The binder, an antibody Fv, covers two helices and the neighboring loops and strands of a NifB/NifX family molybdenum-iron cluster-binding protein from an unclassified Desulfuromonas. This surface is rich in alanine and glycine, with exposed backbone and scattered charges.

Target: MRIAVASKSGTEVDQHFGHAEKFHIYEIGESCASPAKISEVPVVKFCSADPDHVFSHSRMAGILAALDGCALMVTAQIGDYPRQELEKAGIRHVSASGPIEEAICSALHAGNHCHCRSSGCSS

Starting design: VH: QVQLQESGPGLVKPSETLSLTCSVSGAPYDVYYWIWIRQPAGKGLEWIGRFLYDGTTNYNPSLRSRVTMSVDTSKNQFSLKLTSVTAADTAVYYCARKDFGGGGSPFKLYWGQGTLVTVSS VL: DIQMTQSPATLSASVGDRVSITCRASQSIFIMLAWYQQKPGKAPKLLIYKASFLASGVPSRFSGSGSGSEFTLTISSLQPDDFAIYYCQQQNKYPYTFGQGTKVEIK

Predicted starting complex, target first:
Amino acid sequence: MRIAVASKSGTEVDQHFGHAEKFHIYEIGESCASPAKISEVPVVKFCSADPDHVFSHSRMAGILAALDGCALMVTAQIGDYPRQELEKAGIRHVSASGPIEEAICSALHAGNHCHCRSSGCSS
Amino acid sequence: QVQLQESGPGLVKPSETLSLTCSVSGAPYDVYYWIWIRQPAGKGLEWIGRFLYDGTTNYNPSLRSRVTMSVDTSKNQFSLKLTSVTAADTAVYYCARKDFGGGGSPFKLYWGQGTLVTVSS
Amino acid sequence: DIQMTQSPATLSASVGDRVSITCRASQSIFIMLAWYQQKPGKAPKLLIYKASFLASGVPSRFSGSGSGSEFTLTISSLQPDDFAIYYCQQQNKYPYTFGQGTKVEIK
Repeated sequence: MRIAVASKSGTEVDQHFGHAEKFHIYEIGESCASPAKISEVPVVKFCSADPDHVFSHSRMAGILAALDGCALMVTAQIGDYPRQELEKAGIRHVSASGPIEEAICSALHAGNHCHCRSSGCSS
Repeated sequence: QVQLQESGPGLVKPSETLSLTCSVSGAPYDVYYWIWIRQPAGKGLEWIGRFLYDGTTNYNPSLRSRVTMSVDTSKNQFSLKLTSVTAADTAVYYCARKDFGGGGSPFKLYWGQGTLVTVSS
Repeated sequence: DIQMTQSPATLSASVGDRVSITCRASQSIFIMLAWYQQKPGKAPKLLIYKASFLASGVPSRFSGSGSGSEFTLTISSLQPDDFAIYYCQQQNKYPYTFGQGTKVEIK
């Protein structure tokens, strides 16, 4: 499973969806062992100085293309419109904070996508 | 309406290079990726690779040493080259395009009609 | 590569029947599975993405279920237009491999 994470620090979930200029892509295997970072994907950030969000659909399309192959996204926060678009694309969103790997494991437990038995997933 | 059409020679000699072009017409979106898939006669489908609009590519590892994909944005054309072909490369070749954007749907997937390429002396 | 195995290879059914096709992955692909329909001489058509999401324009009699390594495509009431070959494809890890196909034919 591939997971997209918004992170400014690179170690914690600390960034709003709309402010991300890249997403960190993590992968977790069948055993739900520790998530591993596999790449970063640059995007045009969803939130801009653009009043009335004139180009928000175009920016969302770019993000959905960059996240093709992901099933889960973890950010600090997200607005209603992008949340709905992720759901239509089959990408579940979870708002979280703290260390990325713990946030991913917690999100997978909450969604019943993975029953992690490791100490990293049991939080 | 978006339409895709494959073109290229129907017959290729063994050891030569198979070259195909996929043309798009209609109102294509700016955010997309291209796909090549092939299907030998009476057999299943094989994913060849994809080319994202930003140039990112992913190839089937079994074909990676022989496959090249390229895009000519000025002509709205997507190309496949497969080198050193054998009879095992005889198949119907499909181009496909996944467009992101437009209302109501997270993506749309378009297919060409397919073109048969025969590898024979 | 992730191997995808479909069963049955051929399914004989009548109009109005409820039919199901299964697809097994050699390792977990979570929900990263697509289902396609292909008729003779035509390109595949996307039916289902992310295991259970219905593609635009696809009739509601098609549904998908499953996660992990076992998936099912169900046609609730088979129609004449549904006699075709069905393929699953995993989209979890490159290369995006297909199942060998299931032919649905008239009994």

All structures are computed, and every change in binding is a prediction rather than a measurement. Numbering runs sequentially along each chain, and the starting design is the first lead.

## Step 1: Two phenylalanines

Our model estimates that heavy-chain Phe100Leu/light-chain Phe30Leu greatly diminishes binding. In the lead, heavy-chain Phe100 rests on target Ala61, Leu64, Ala65 and Asp68, while light-chain Phe30 meets target Met1 and Ile28. Leucine may cover these patches less well, but the variant has no reliable structure to confirm this.

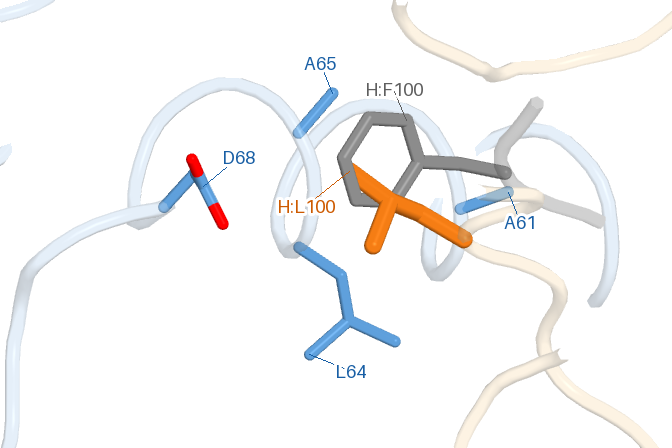
Heavy-chain Phe100Leu, old side chain gray and new orange, with target Ala61, Leu64, Ala65 and Asp68 in blue. Dashes in these pictures mark polar contacts in a single prediction; only those that persist from model to model count as bonds in the text.

## Step 2: Both CDR3 loops

With heavy-chain Pro106Ala/light-chain Tyr94Val, the modelled complex seems much more loosely bound. The proline sits against target Lys88 and Ala89, whereas the tyrosine only grazes target Arg2. Losing proline's rigidity could unsettle CDR-H3, though the variant cannot be placed with confidence.

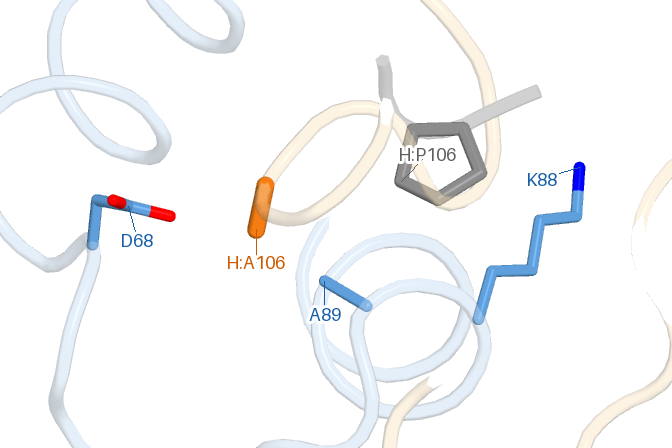
Heavy-chain Pro106Ala, overlaid on the earlier pose, with target Asp68, Lys88 and Ala89.

## Step 3: Light-chain 30 and 50

The predicted affinity conferred by light-chain Phe30Trp/Lys50Leu trails far behind the current lead's. The lysine donates hydrogen bonds to the backbone of target Cys70, Ala89 and Gly90, which leucine's side chain cannot do. Tryptophan might also crowd target Met1. Both explanations are tentative without a dependable pose.

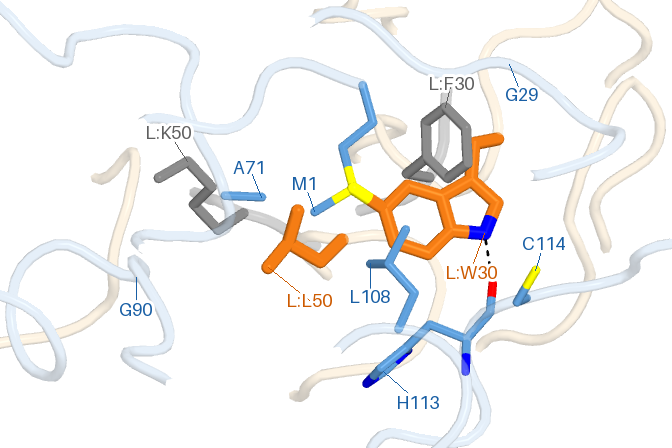
Light-chain Phe30Trp/Lys50Leu near target Met1, Ala71, Gly90 and His113.

## Step 4: Two asparagines

The heavy-chain Asp54Asn/light-chain Ser28Asn variant is predicted to engage the target more strongly, and becomes the current lead. Heavy-chain 54 has no stable contact either way. Light-chain 28 trades packing and a backbone hydrogen bond with target Glu30 for glancing contact, while light-chain Phe30 gains target His113. These contacts do not clearly explain the gain.

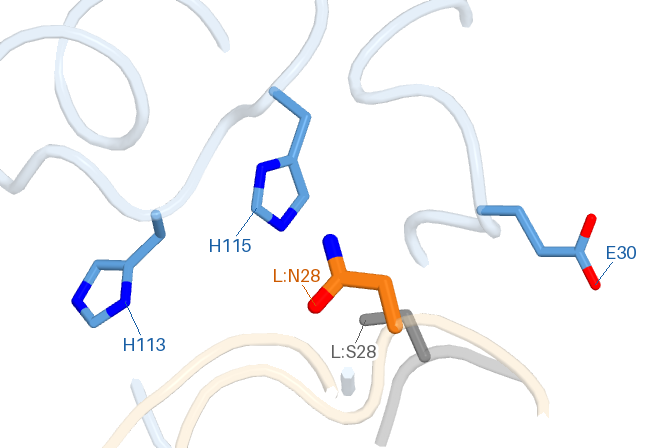
Light-chain Ser28Asn near target Glu30, His113 and His115.

## Step 5: Tryptophan and glutamate

Our model estimates that heavy-chain Phe100Trp/light-chain Asn28Glu diminishes binding. Tryptophan covers the same residues as phenylalanine, while glutamate loses a faint contact with target His113 and stays beside target Glu30. Charge repulsion is plausible, but the larger ring could also contribute.

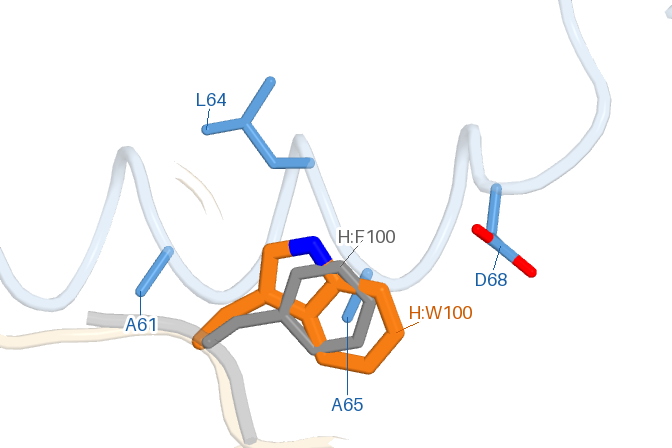
Heavy-chain Phe100Trp with target Ala61, Leu64, Ala65 and Asp68.

## Step 6: Charge in the CDR3 loops

With heavy-chain Lys108Tyr/light-chain Asn92Asp, the modelled complex seems more tightly bound, and both substitutions carry forward. Heavy-chain 108 makes no lasting contact, and light-chain 92 keeps its hydrogen bonds to target Met1 and Arg2. The benefit may be indirect: light-chain Lys93 gains a salt bridge to target Glu27, and light-chain Phe30 reaches target Gly29.

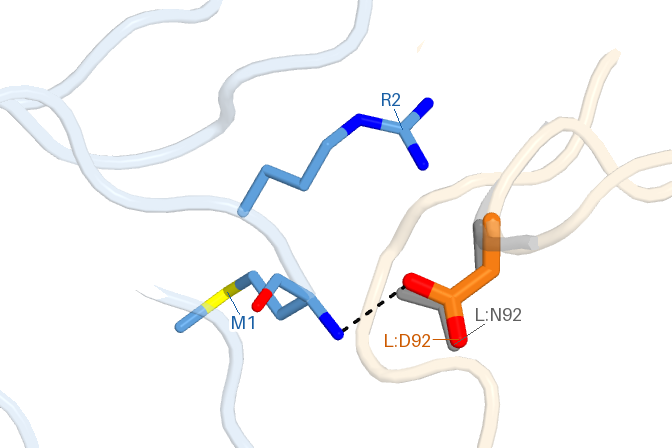
Light-chain Asn92Asp beside target Met1 and Arg2.

## Step 7: Longer polar side chains

The predicted affinity conferred by heavy-chain Gly104Gln/light-chain Asn28Arg roughly equals that of the current lead, which stays. Glutamine, like glycine, only brushes target Lys88. Arginine keeps the hydrogen bond asparagine now makes to target Glu30's backbone and adds one to target His113's, perhaps offset by light-chain Phe30 losing target Cys32.

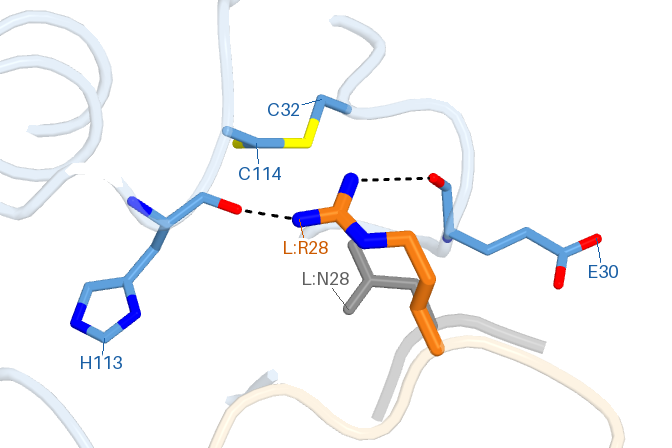
Light-chain Asn28Arg near target Glu30, Cys32 and His113.

## Step 8: Two histidines

The heavy-chain Tyr33His/light-chain Tyr96His variant is predicted to engage the target less strongly than the current lead. The tyrosines' hydrogen bonds to target Asp68 and Arg2, respectively, disappear, and heavy-chain Phe100 and Pro106 lose packing. New contacts, including a bond from heavy-chain His33 to target Ala65's backbone, apparently do not compensate.

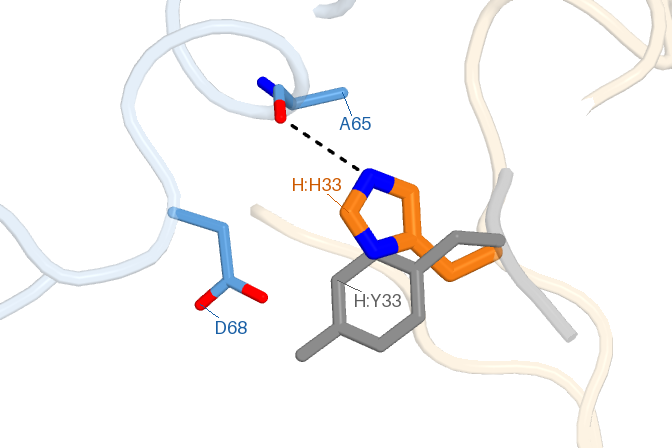
Heavy-chain Tyr33His beside target Ala65 and Asp68.

## Step 9: Branched side chains

Our model estimates that heavy-chain Leu52Ile/Pro106Val leaves binding about the same, so the lead stands. Isoleucine gives up a marginal contact with target Ala65. Valine preserves proline's packing against target Lys88 and Ala89 and adds Leu64, suggesting that a compact nonpolar side chain can replace the ring.

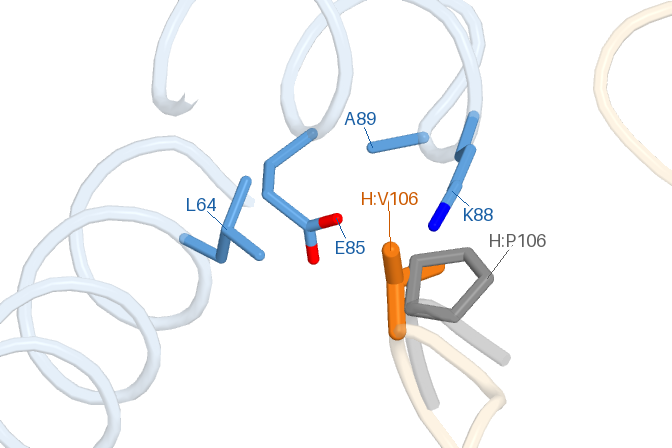
Heavy-chain Pro106Val with target Leu64, Lys88 and Ala89.

## Step 10: Heavy-chain 33 and 52

With heavy-chain Tyr33Ile/Leu52Phe, the modelled complex seems more tightly bound, and it becomes the current lead. Isoleucine lies against target Asp68 without tyrosine's hydrogen bond. Phenylalanine covers target Ala65 and Ala66, where leucine hardly reached. A flat ring suits these small residues and may outweigh light-chain Phe30 losing target Ile28, but neither substitution is tested alone.

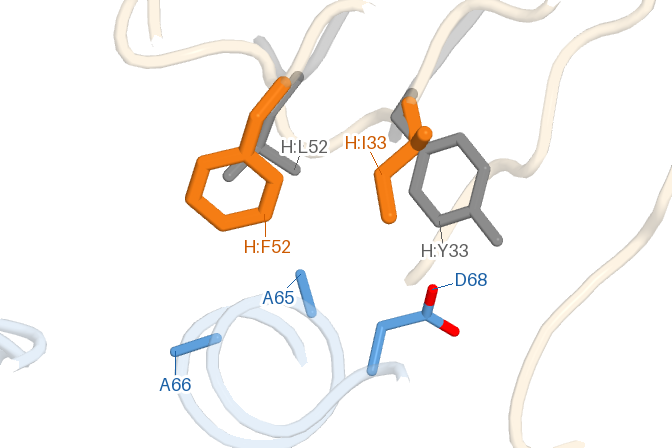
Heavy-chain Tyr33Ile/Leu52Phe with target Ala65, Ala66 and Asp68.

## Step 11: Small polar side chains

The predicted affinity conferred by heavy-chain Phe52Asn/light-chain Asn28Ser about matches that of the current lead, which is retained. Serine regains its backbone hydrogen bond with target Glu30, and heavy-chain Arg50 and Lys98 settle against target Asp68. This may balance losing the ring's packing and the salt bridge to target Glu27.

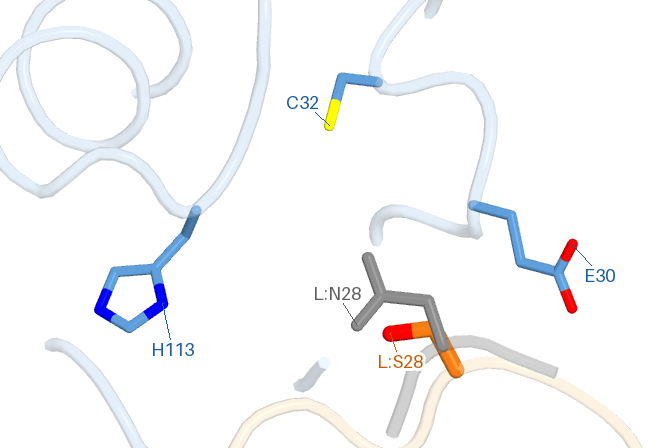
Light-chain Asn28Ser near target Glu30, Cys32 and His113.

## Step 12: Light-chain 32 and 96

The light-chain Met32His/Tyr96Asp variant is predicted to engage the target far less strongly than the current lead. Histidine keeps methionine's contacts and adds a hydrogen bond to target Gly69's backbone, but aspartate loses tyrosine's bond to target Arg2, probably being too short. The links from heavy-chain Arg50 to target Asp68 and light-chain Asp92 to target Met1 also vanish, suggesting wider disruption.

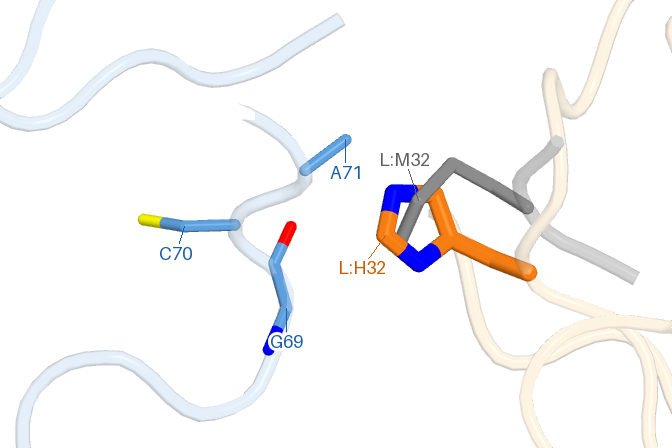
Light-chain Met32His beside target Gly69, Cys70 and Ala71.

## Step 13: Histidine and aspartate

Our model estimates that heavy-chain Pro106His/light-chain Phe30Asp diminishes binding. Both the histidine and light-chain Tyr49 lose hold of target Lys88 and Ala89. Aspartate gives up target Cys32 but forms a salt bridge with target Arg92 and a hydrogen bond to target His113. The new polar contacts seem insufficient to repay the lost packing.

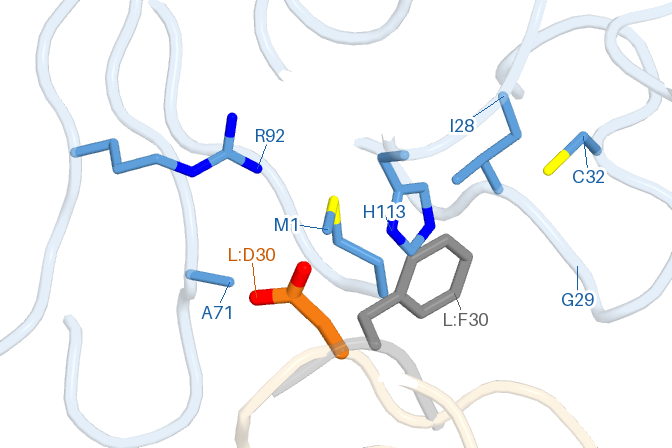
Light-chain Phe30Asp near target Met1, Cys32, Arg92 and His113.

## Step 14: Smaller residues in CDR-L1

With light-chain Asn28Ala/Phe30Val, the modelled complex seems more loosely bound. Alanine scarcely reaches target Glu30, where asparagine packed, and valine keeps target Met1 and His113 but misses Cys32. Reduced coverage is a likely cause.

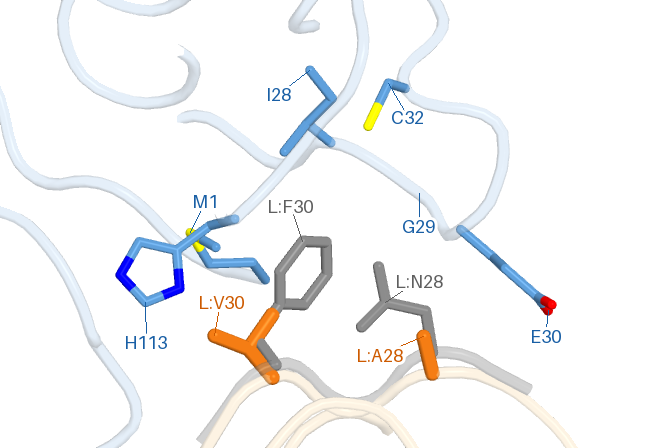
Light-chain Asn28Ala/Phe30Val with target Met1, Glu30, Cys32 and His113.

## Step 15: Two glutamines

The predicted affinity conferred by light-chain Gln27Asn/Gln91Tyr trails the current lead's. Asparagine adds a hydrogen bond to the existing packing at target Glu30. Light-chain 91, formerly just grazing target Arg2, now makes a backbone hydrogen bond to it, and light-chain Tyr94 bonds there too. These gains leave the decline unexplained.

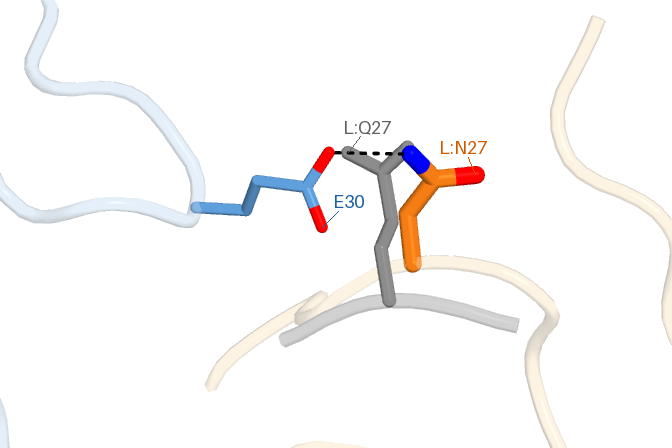
Light-chain Gln27Asn beside target Glu30.

## Step 16: Glycine and tryptophan

The heavy-chain Phe52Gly/light-chain Phe53Trp variant is predicted to engage the target about as strongly as the current lead, and is not adopted. Glycine vacates target Ala65 and Ala66, but heavy-chain Tyr53 covers them instead, possibly compensating. Tryptophan keeps target Lys88 and Gly90 and adds Glu87.

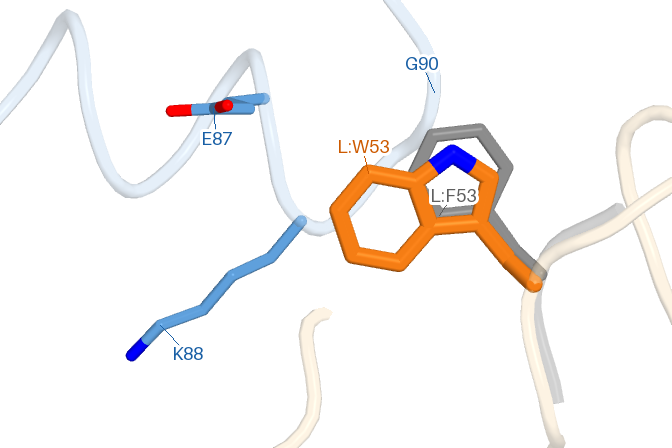
Light-chain Phe53Trp with target Glu87, Lys88 and Gly90.

## What the target wants

The best design comes from step 10, with far stronger predicted binding than the start and a confidently modelled interface. It carries heavy-chain Tyr33Ile/Leu52Phe/Asp54Asn/Lys108Tyr and light-chain Ser28Asn/Asn92Asp.

Final design: VH: QVQLQESGPGLVKPSETLSLTCSVSGAPYDVYIWIWIRQPAGKGLEWIGRFFYNGTTNYNPSLRSRVTMSVDTSKNQFSLKLTSVTAADTAVYYCARKDFGGGGSPFYLYWGQGTLVTVSS VL: DIQMTQSPATLSASVGDRVSITCRASQNIFIMLAWYQQKPGKAPKLLIYKASFLASGVPSRFSGSGSGSEFTLTISSLQPDDFAIYYCQQQDKYPYTFGQGTKVEIK

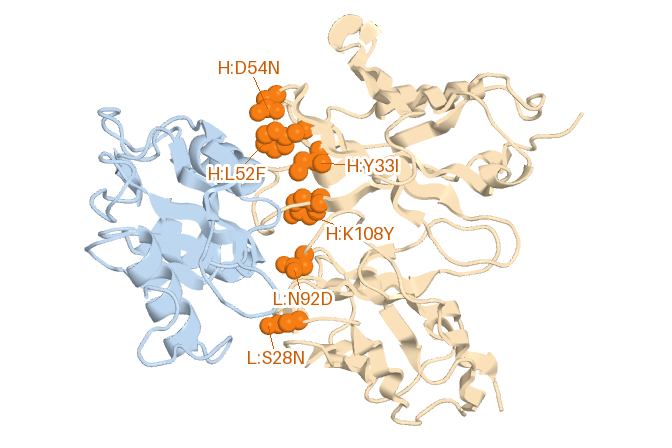
The final complex, target pale blue and binder pale orange, with side chains that differ from the start as orange spheres.

Substitutions come in pairs throughout, so preferences at single positions are inferences. The predictions favor nonpolar cover over the target's helices: phenylalanine at heavy-chain 100, proline or valine at 106, and isoleucine at 33 paired with phenylalanine at 52, although that last ring appears replaceable. They also favor light-chain Phe30 against target Met1, Cys32 and His113.

Around this packing, the favored design meets target Asp68 with basic heavy-chain Arg50 and Lys98. Light-chain Tyr49 and Lys50 donate hydrogen bonds to exposed target backbone, while light-chain Asp92, Lys93 and Tyr96 hold target Met1, Glu27 and Arg2.

The predictions disfavor variants that resize heavy-chain Phe100 or light-chain Phe30, replace light-chain Lys50 or Tyr96, or put an acid beside target Glu30. Extra hydrogen bonds alone are a poor guide to predicted affinity.